The target was archaemetzincin, a zinc metalloprotease from the archaeon Methanopyrus, and the sequence used may represent one domain of it. The site comprised two helical stretches and their neighbouring loops, and the binder was a 113-residue nanobody.

Target sequence: MKLCLVAFDGRIPMLSSIVDRFEEHVSEYLGEVKVKKKRAKLPEHAYSKVRGQYLARALLDTLRGMKGEYDRVLGLTSEDLYAPGLNFVFGQARCPGREAVVSVARLLDPDPELYLERVVKELTHELGHTFGLGHCPDRNCVMSFSSSLLEVDRKSPNFCRRCTELLQRNLKRGG

Starting nanobody: QVQLQESGGGLVQAGGSLRLSCAASGNISGFNYIGWYRQAPGKEREFVAAIFRDGQTSYADSVKGRFTISRDNAKNTVYLQMNSLKPEDTAVYYCASENRKYWGQGTQVTVSS

The predicted pose of the binder on its target:
Amino acid sequence: MKLCLVAFDGRIPMLSSIVDRFEEHVSEYLGEVKVKKKRAKLPEHAYSKVRGQYLARALLDTLRGMKGEYDRVLGLTSEDLYAPGLNFVFGQARCPGREAVVSVARLLDPDPELYLERVVKELTHELGHTFGLGHCPDRNCVMSFSSSLLEVDRKSPNFCRRCTELLQRNLKRGG
Amino acid sequence: QVQLQESGGGLVQAGGSLRLSCAASGNISGFNYIGWYRQAPGKEREFVAAIFRDGQTSYADSVKGRFTISRDNAKNTVYLQMNSLKPEDTAVYYCASENRKYWGQGTQVTVSS
């Protein structure tokens, strides 16, 4: 499994730790995982001055244009994100698809472990969507919907049994 | 395998100071950060301070301005200078490596009013 982690800016705290921790975490589910780091530019046309936010879909579209043979492409940004009809999103993904994006803007904390846990949870959640997983009703599952930091902090970084089985099934179908 | 050993705890009056040390058996410059945590009786372990490889630091709001984290790479040691101590600072203090994979056994700090 070849993953590309794409930084949209140079202000993402602890990027190397995020990459290492995410690679280790998802390898439990995906088998051998190789993560390559790349950079991309934020799509200036997608910035909303009124909101102070970028439209999440525009970042996904930017990632779609990236060249290379990657099974998945996951973007990270320090900029805040929105989607139509929502005040903000922590991330967005194709479901199913190749591209996902996560914003760390609302995940920051003085405790570096809490910050890293939050980012890995959100990256894992969006990766699950790229394999066709929907939101899970089990609040402890990483695929549960989270609209607040409290909900992010309460859930496990792990897929529940049902979501693990679905993930493994979708991996066998080529994904 | 990395081992961490805390020292420097004790009994001190409110307003006093203590310096905690965290000695590591391995090269501390190899970790992205090393942190101090504390646990008071009946409470969950909480974050106190961290020092990063590049020398940047992070502090919990409750200790900011009173506590200072530092390191000496040559001595393979991280320090926590605790000033203006309060009874609320009473806890067992632990140092921990990145990913909280390695913990020390802890050092008791007791602040009397």

Residues are numbered sequentially along each chain, not by an antibody scheme. On the target, the site included Ser17, Arg21, Glu24 and Pro112, Glu113, Leu114, Leu116 and Glu117 in helices, and Met14, Pro110 and Asp111 in loops. Every structure and binding outcome described here was computed, and none was measured. Each design was built from and compared with the reference, the leading design at that point. All replacements were in the nanobody.

The first design carried N99G in CDR3, where Asn99 had rested against target Arg21 and hydrogen-bonded through its backbone to Glu113. Predicted affinity rose, and this design became the reference. Gly99 gave up the Arg21 contact but kept the backbone bond, which needs no side chain. The asparagine side chain was apparently dispensable, though the contacts did not explain the gain.

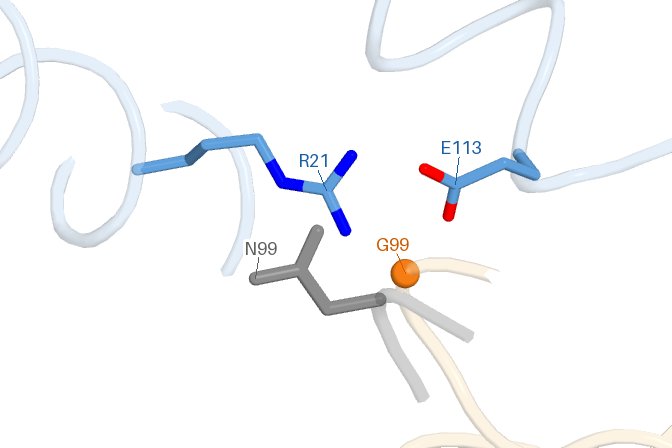
N99G beside target Arg21 and Glu113, with the old side chain in gray, the new one in orange and target residues in blue. Each close-up shows one of several predicted models, with close polar atoms joined by dashes; the text goes by what most predictions agree on, which may be fewer bonds.

Y33S in CDR1 was then combined with A50N in CDR2. Tyr33 had covered target Met14, Pro112 and Glu113 and hydrogen-bonded to the glutamate, while Ala50 lay against Pro112. The design came out far behind in the prediction, with no reliable placement on the target. Both replacements put polar groups near the nonpolar proline ring, and either could have been responsible.

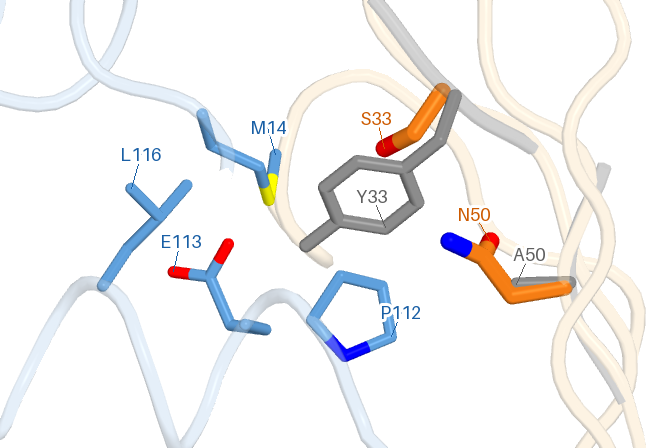
Y33S and A50N overlaid on the reference pose, near target Met14, Pro112 and Glu113.

Another design paired Y33S with G99S, replacing the same tyrosine and the glycine whose backbone bonded to target Glu113. Predicted affinity fell sharply. The nanobody shifted: both serines hydrogen-bonded to Glu113, Ser99 also reached Arg21, and Arg100 gained a salt bridge to Glu117. However, binder Asn32, Phe47 and Ala50 lost their contacts with Ser17, Pro110 and Pro112, respectively. The new polar contacts probably could not make up for the lost packing.

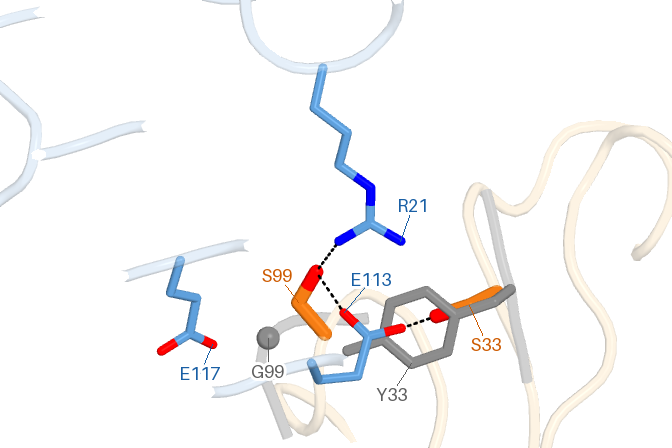
Y33S and G99S near target Arg21, Glu113 and Glu117, with the earlier binder overlaid on the new pose.

G30R and Y33F were made together in CDR1. Gly30 had no persistent target contact, whereas Tyr33 provided both ring packing and hydrogen bonds to target Glu113. This design was predicted to bind better, and both replacements were carried forward. Phe33 still covered Met14, Pro112 and Glu113, suggesting that the ring mattered more than the hydroxyl. Arg30 made no lasting contact, but its contribution could not be separated.

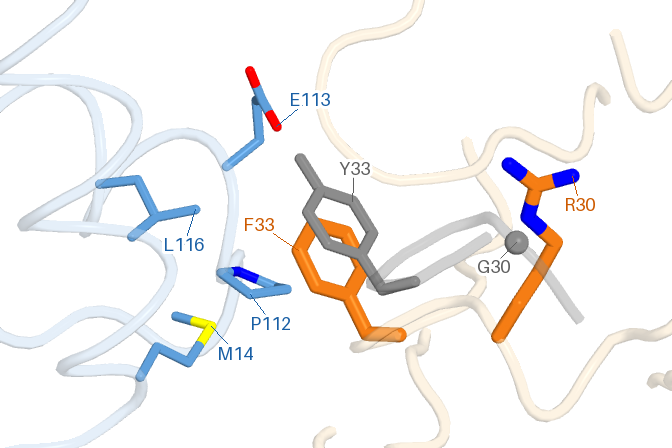
Y33F and G30R, with target Met14, Pro112, Glu113 and Leu116.

Next, F33K and A50D replaced the ring over target Met14, Pro112 and Glu113 and the methyl group against Pro112. The prediction put this design well behind the reference and gave it no dependable binding position. Charged groups are costly to remove from water, so either may have been a poor match for this largely nonpolar patch.

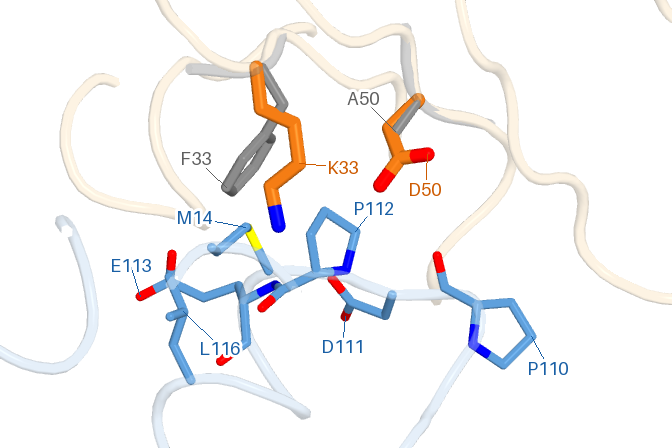
F33K and A50D overlaid on the reference pose, near target Met14, Asp111, Pro112 and Glu113.

F52R in CDR2 was tested with G99V. Phe52 had leaned on target Pro112, and Gly99 supplied the backbone bond to Glu113. Binding was predicted to be much worse, and the complex could not be modelled with confidence. Arginine may have brought an unpaired charge to the nonpolar patch, or the branched valine may have constrained CDR3.

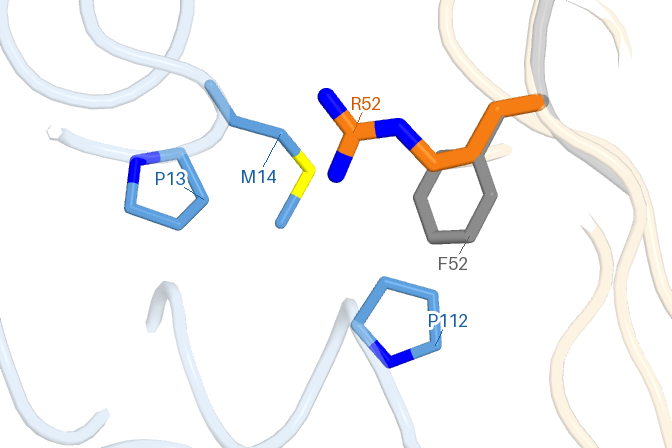
F52R overlaid on the reference pose, beside target Pro13, Met14 and Pro112.

The same positions, facing target Pro112 and Glu113, were then given F52L and G99R. The design came out ahead in the prediction and became the reference. Leu52 settled against Met14. Arg99 kept the backbone bond to Glu113 and formed a salt bridge with Glu24, while lying along Arg21 despite their like charges. Binder Arg100 gained salt bridges to Asp111 and Glu117 and contact with Glu113, whereas binder Glu98 lost its Arg21 salt bridge and Leu116 contact. Better pairing with the target's acidic residues was a plausible cause, although neither replacement was tested alone.

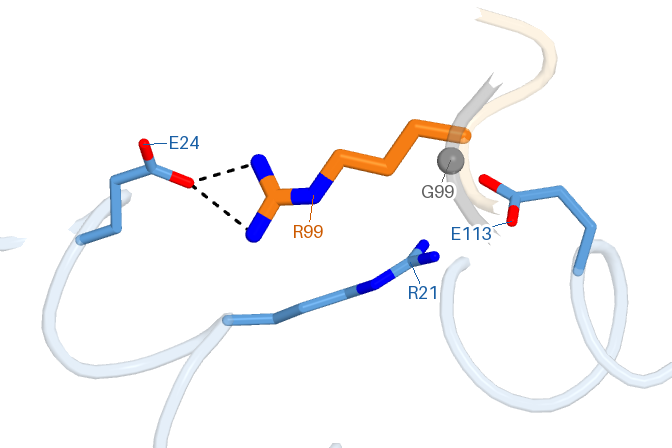
G99R with target Arg21, Glu24 and Glu113.

F33Y and R100L followed. Phe33 had covered target Met14, Pro112 and Glu113, and Arg100 had bridged Asp111 and Glu117 while resting on Glu113. Predicted affinity fell steeply. Tyr33 hydrogen-bonded to Glu113 but no longer reached Met14, and Leu100 kept only the packing against Glu113. Losing the salt bridges probably mattered, though the tyrosine may have contributed.

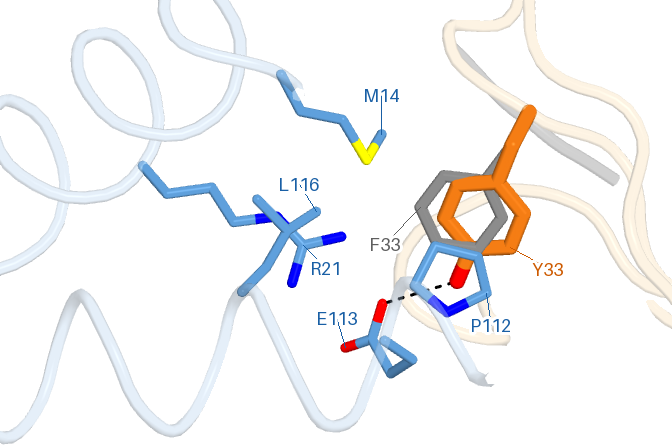
F33Y among target Met14, Pro112, Glu113 and Leu116.

A further design combined A50M with E98Q. Ala50 sat against target Pro112, while Glu98 now only grazed Arg21 and Glu113. It was predicted to bind far worse, and no trustworthy arrangement of the complex emerged. Methionine may have been too large for the space beside Pro112, but an effect of neutralizing Glu98 could not be excluded.

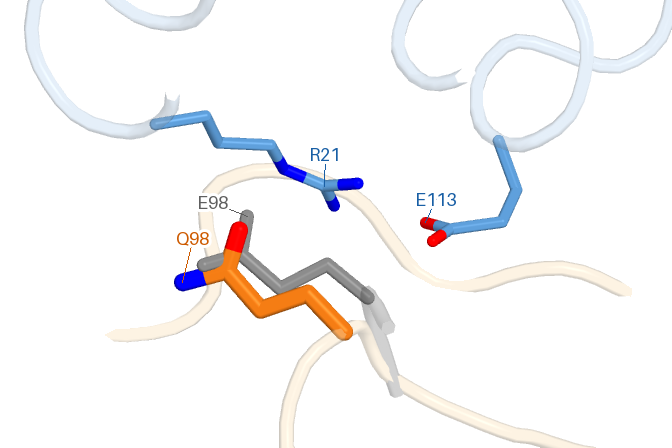
E98Q overlaid on the reference pose, near target Arg21 and Glu113.

F33Y was next paired with R99H, altering the ring over target Met14, Pro112 and Glu113 and the arginine that reached Glu24. This design finished far behind in the prediction. Tyr33 again gained a hydrogen bond to Glu113 and lost Met14. His99 retained the Arg21 contact and backbone bond but, being shorter and mostly neutral, made no salt bridge. Either loss could have accounted for the result.

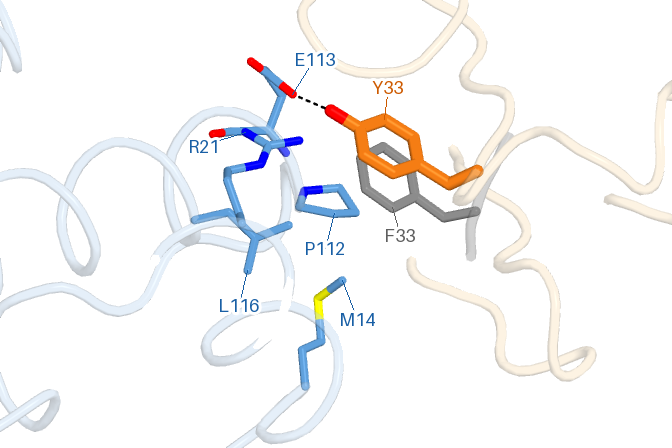
F33Y with target Met14, Arg21, Pro112 and Glu113.

F33D was made alone, at the ring covering target Met14, Pro112 and Glu113. A large fall in predicted affinity followed. Asp33 lost that packing and placed a negative charge near Glu113. Binder Arg99 lost its backbone bond to Glu113, and its new packing there, like that of Leu52 against Pro112, did not compensate. Lost nonpolar surface and charge repulsion probably acted together.

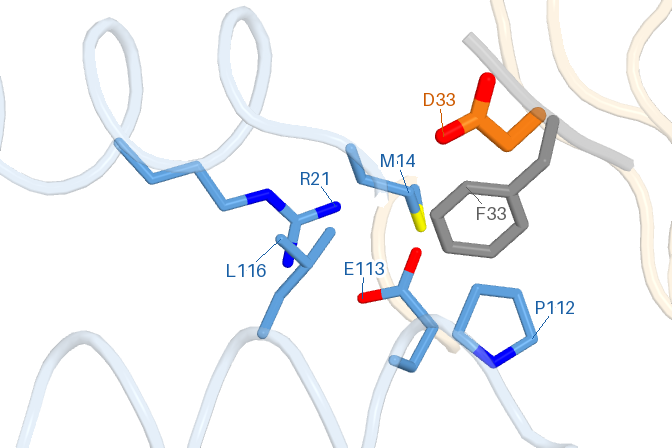
F33D near target Met14, Pro112, Glu113 and Leu116.

S58R in CDR2 was combined with E98L. Ser58 had nestled against target Pro110 and hydrogen-bonded to its backbone, while Glu98 was peripheral to Arg21 and Glu113. The design was predicted to bind much worse. Arg58 merely brushed Pro13 and Pro110, and Leu98 scarcely met Glu113. Binder Phe33 lost Met14, although Asn32 and Leu52 gained packing against Ser17 and Pro112, respectively. The long arginine seemed unable to reproduce serine's short-range bond, but its effect was not isolated.

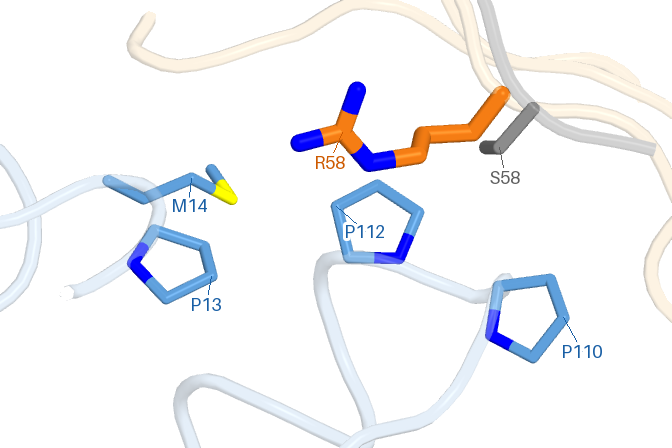
S58R beside target Pro13, Met14, Pro110 and Pro112.

The single replacement R100S removed the side chain that paired with target Asp111 and Glu117 and lay against Glu113. Predicted affinity fell markedly, and the nanobody could no longer be placed reliably. Serine has neither the charge nor the reach to span these carboxylates, which suggested that Arg100 anchored this interface.

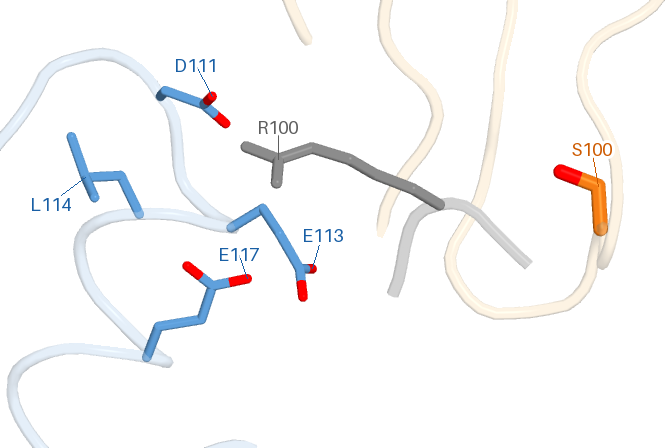
R100S overlaid on the reference pose, near target Asp111, Glu113, Leu114 and Glu117.

R99F and R100H replaced both CDR3 arginines, the partners of target Glu24 and of Asp111 and Glu117, respectively. In the prediction, the design came out a long way behind. Phe99 kept the Arg21 contact and backbone bond, His100 rested on Glu113, and Leu52 gained contact with Pro112, but the salt bridges disappeared. Packing apparently could not substitute for charge pairing, even with the like charge beside Arg21 removed.

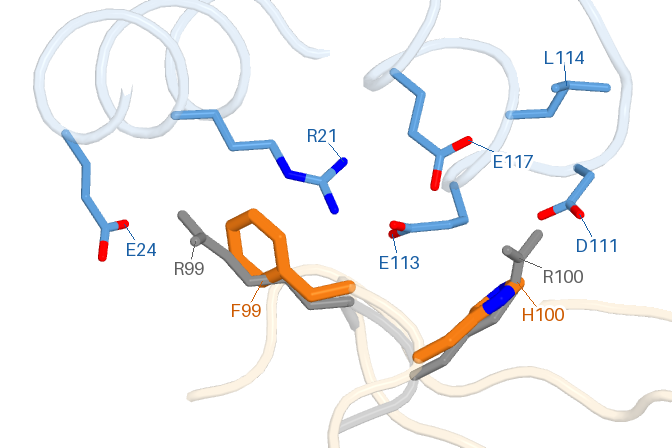
R99F and R100H with target Arg21, Glu24, Asp111, Glu113 and Glu117.

L52K and Y59Q were introduced in CDR2, where Leu52 lay against target Met14 and Tyr59 made only marginal contact with Pro110. Far worse binding was predicted, with no well-defined complex. Like the earlier arginine, lysine at position 52 may have been ill suited to nonpolar surroundings, although removing Tyr59 could also have disturbed the nanobody itself.

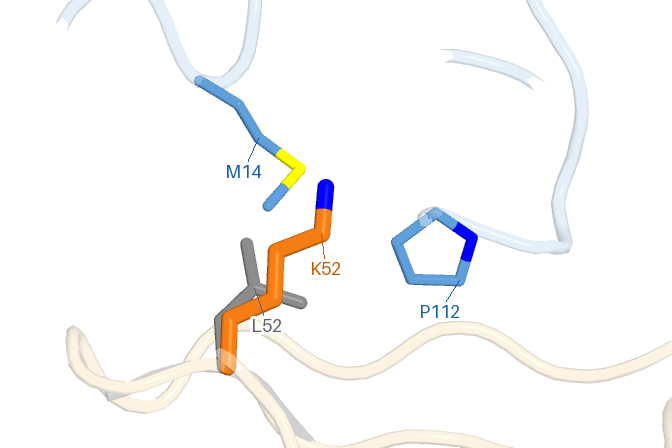
L52K overlaid on the reference pose, beside target Met14 and Pro112.

A50L and S58W enlarged the small residues that contacted target Pro112 and Pro110, respectively. Predicted affinity fell considerably, and the binding position became uncertain. Added bulk probably crowded the close approach to these prolines, and tryptophan would be unlikely to preserve serine's hydrogen bond.

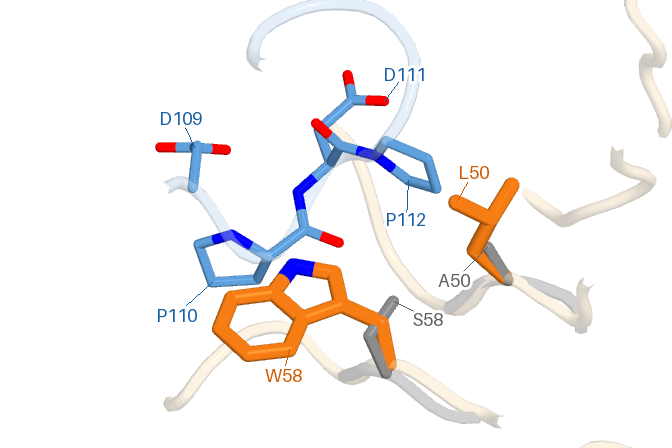
S58W and A50L overlaid on the reference pose, near target Asp109, Pro110, Asp111 and Pro112.

The best design overall was the one that introduced F52L and G99R. It differed from the start by G30R, Y33F, F52L and N99R, had a confidently modelled interface, and was predicted to bind far better than the starting nanobody.

Final nanobody: QVQLQESGGGLVQAGGSLRLSCAASGNISRFNFIGWYRQAPGKEREFVAAILRDGQTSYADSVKGRFTISRDNAKNTVYLQMNSLKPEDTAVYYCASERRKYWGQGTQVTVSS

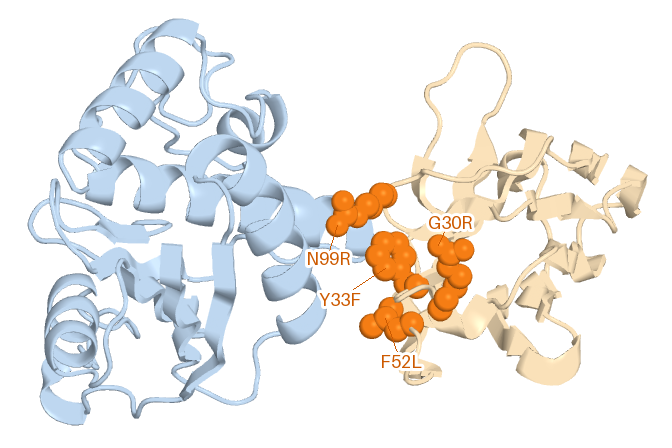
The final complex, with the target in pale blue, the binder in pale orange and side chains that differ from the start as orange spheres.

Overall, the predictions favored nonpolar coverage of target Met14 and Pro112, flanked by positive charges directed at the acidic residues. On the binder, this meant an aromatic ring at position 33, preferably phenylalanine, and a hydrophobic residue such as leucine at 52. Arg100 paired with target Asp111 and Glu117, and Arg99 reached Glu24 while its backbone bonded to Glu113. Small Ala50 and Ser58 fitted against the target's prolines. Binder Asn32 hydrogen-bonded to Ser17, and framework Tyr37 and Phe47 held the stretch from Pro110 to Pro112, though these three were never varied.

The predictions disfavored small polar or charged side chains at 33, positive charge at 52, larger residues at 50 or 58, and loss of either CDR3 arginine. Among these unfavorable replacements, only F33D and R100S were tested alone, so the evidence was firmest for keeping the ring at 33 and the arginine at 100.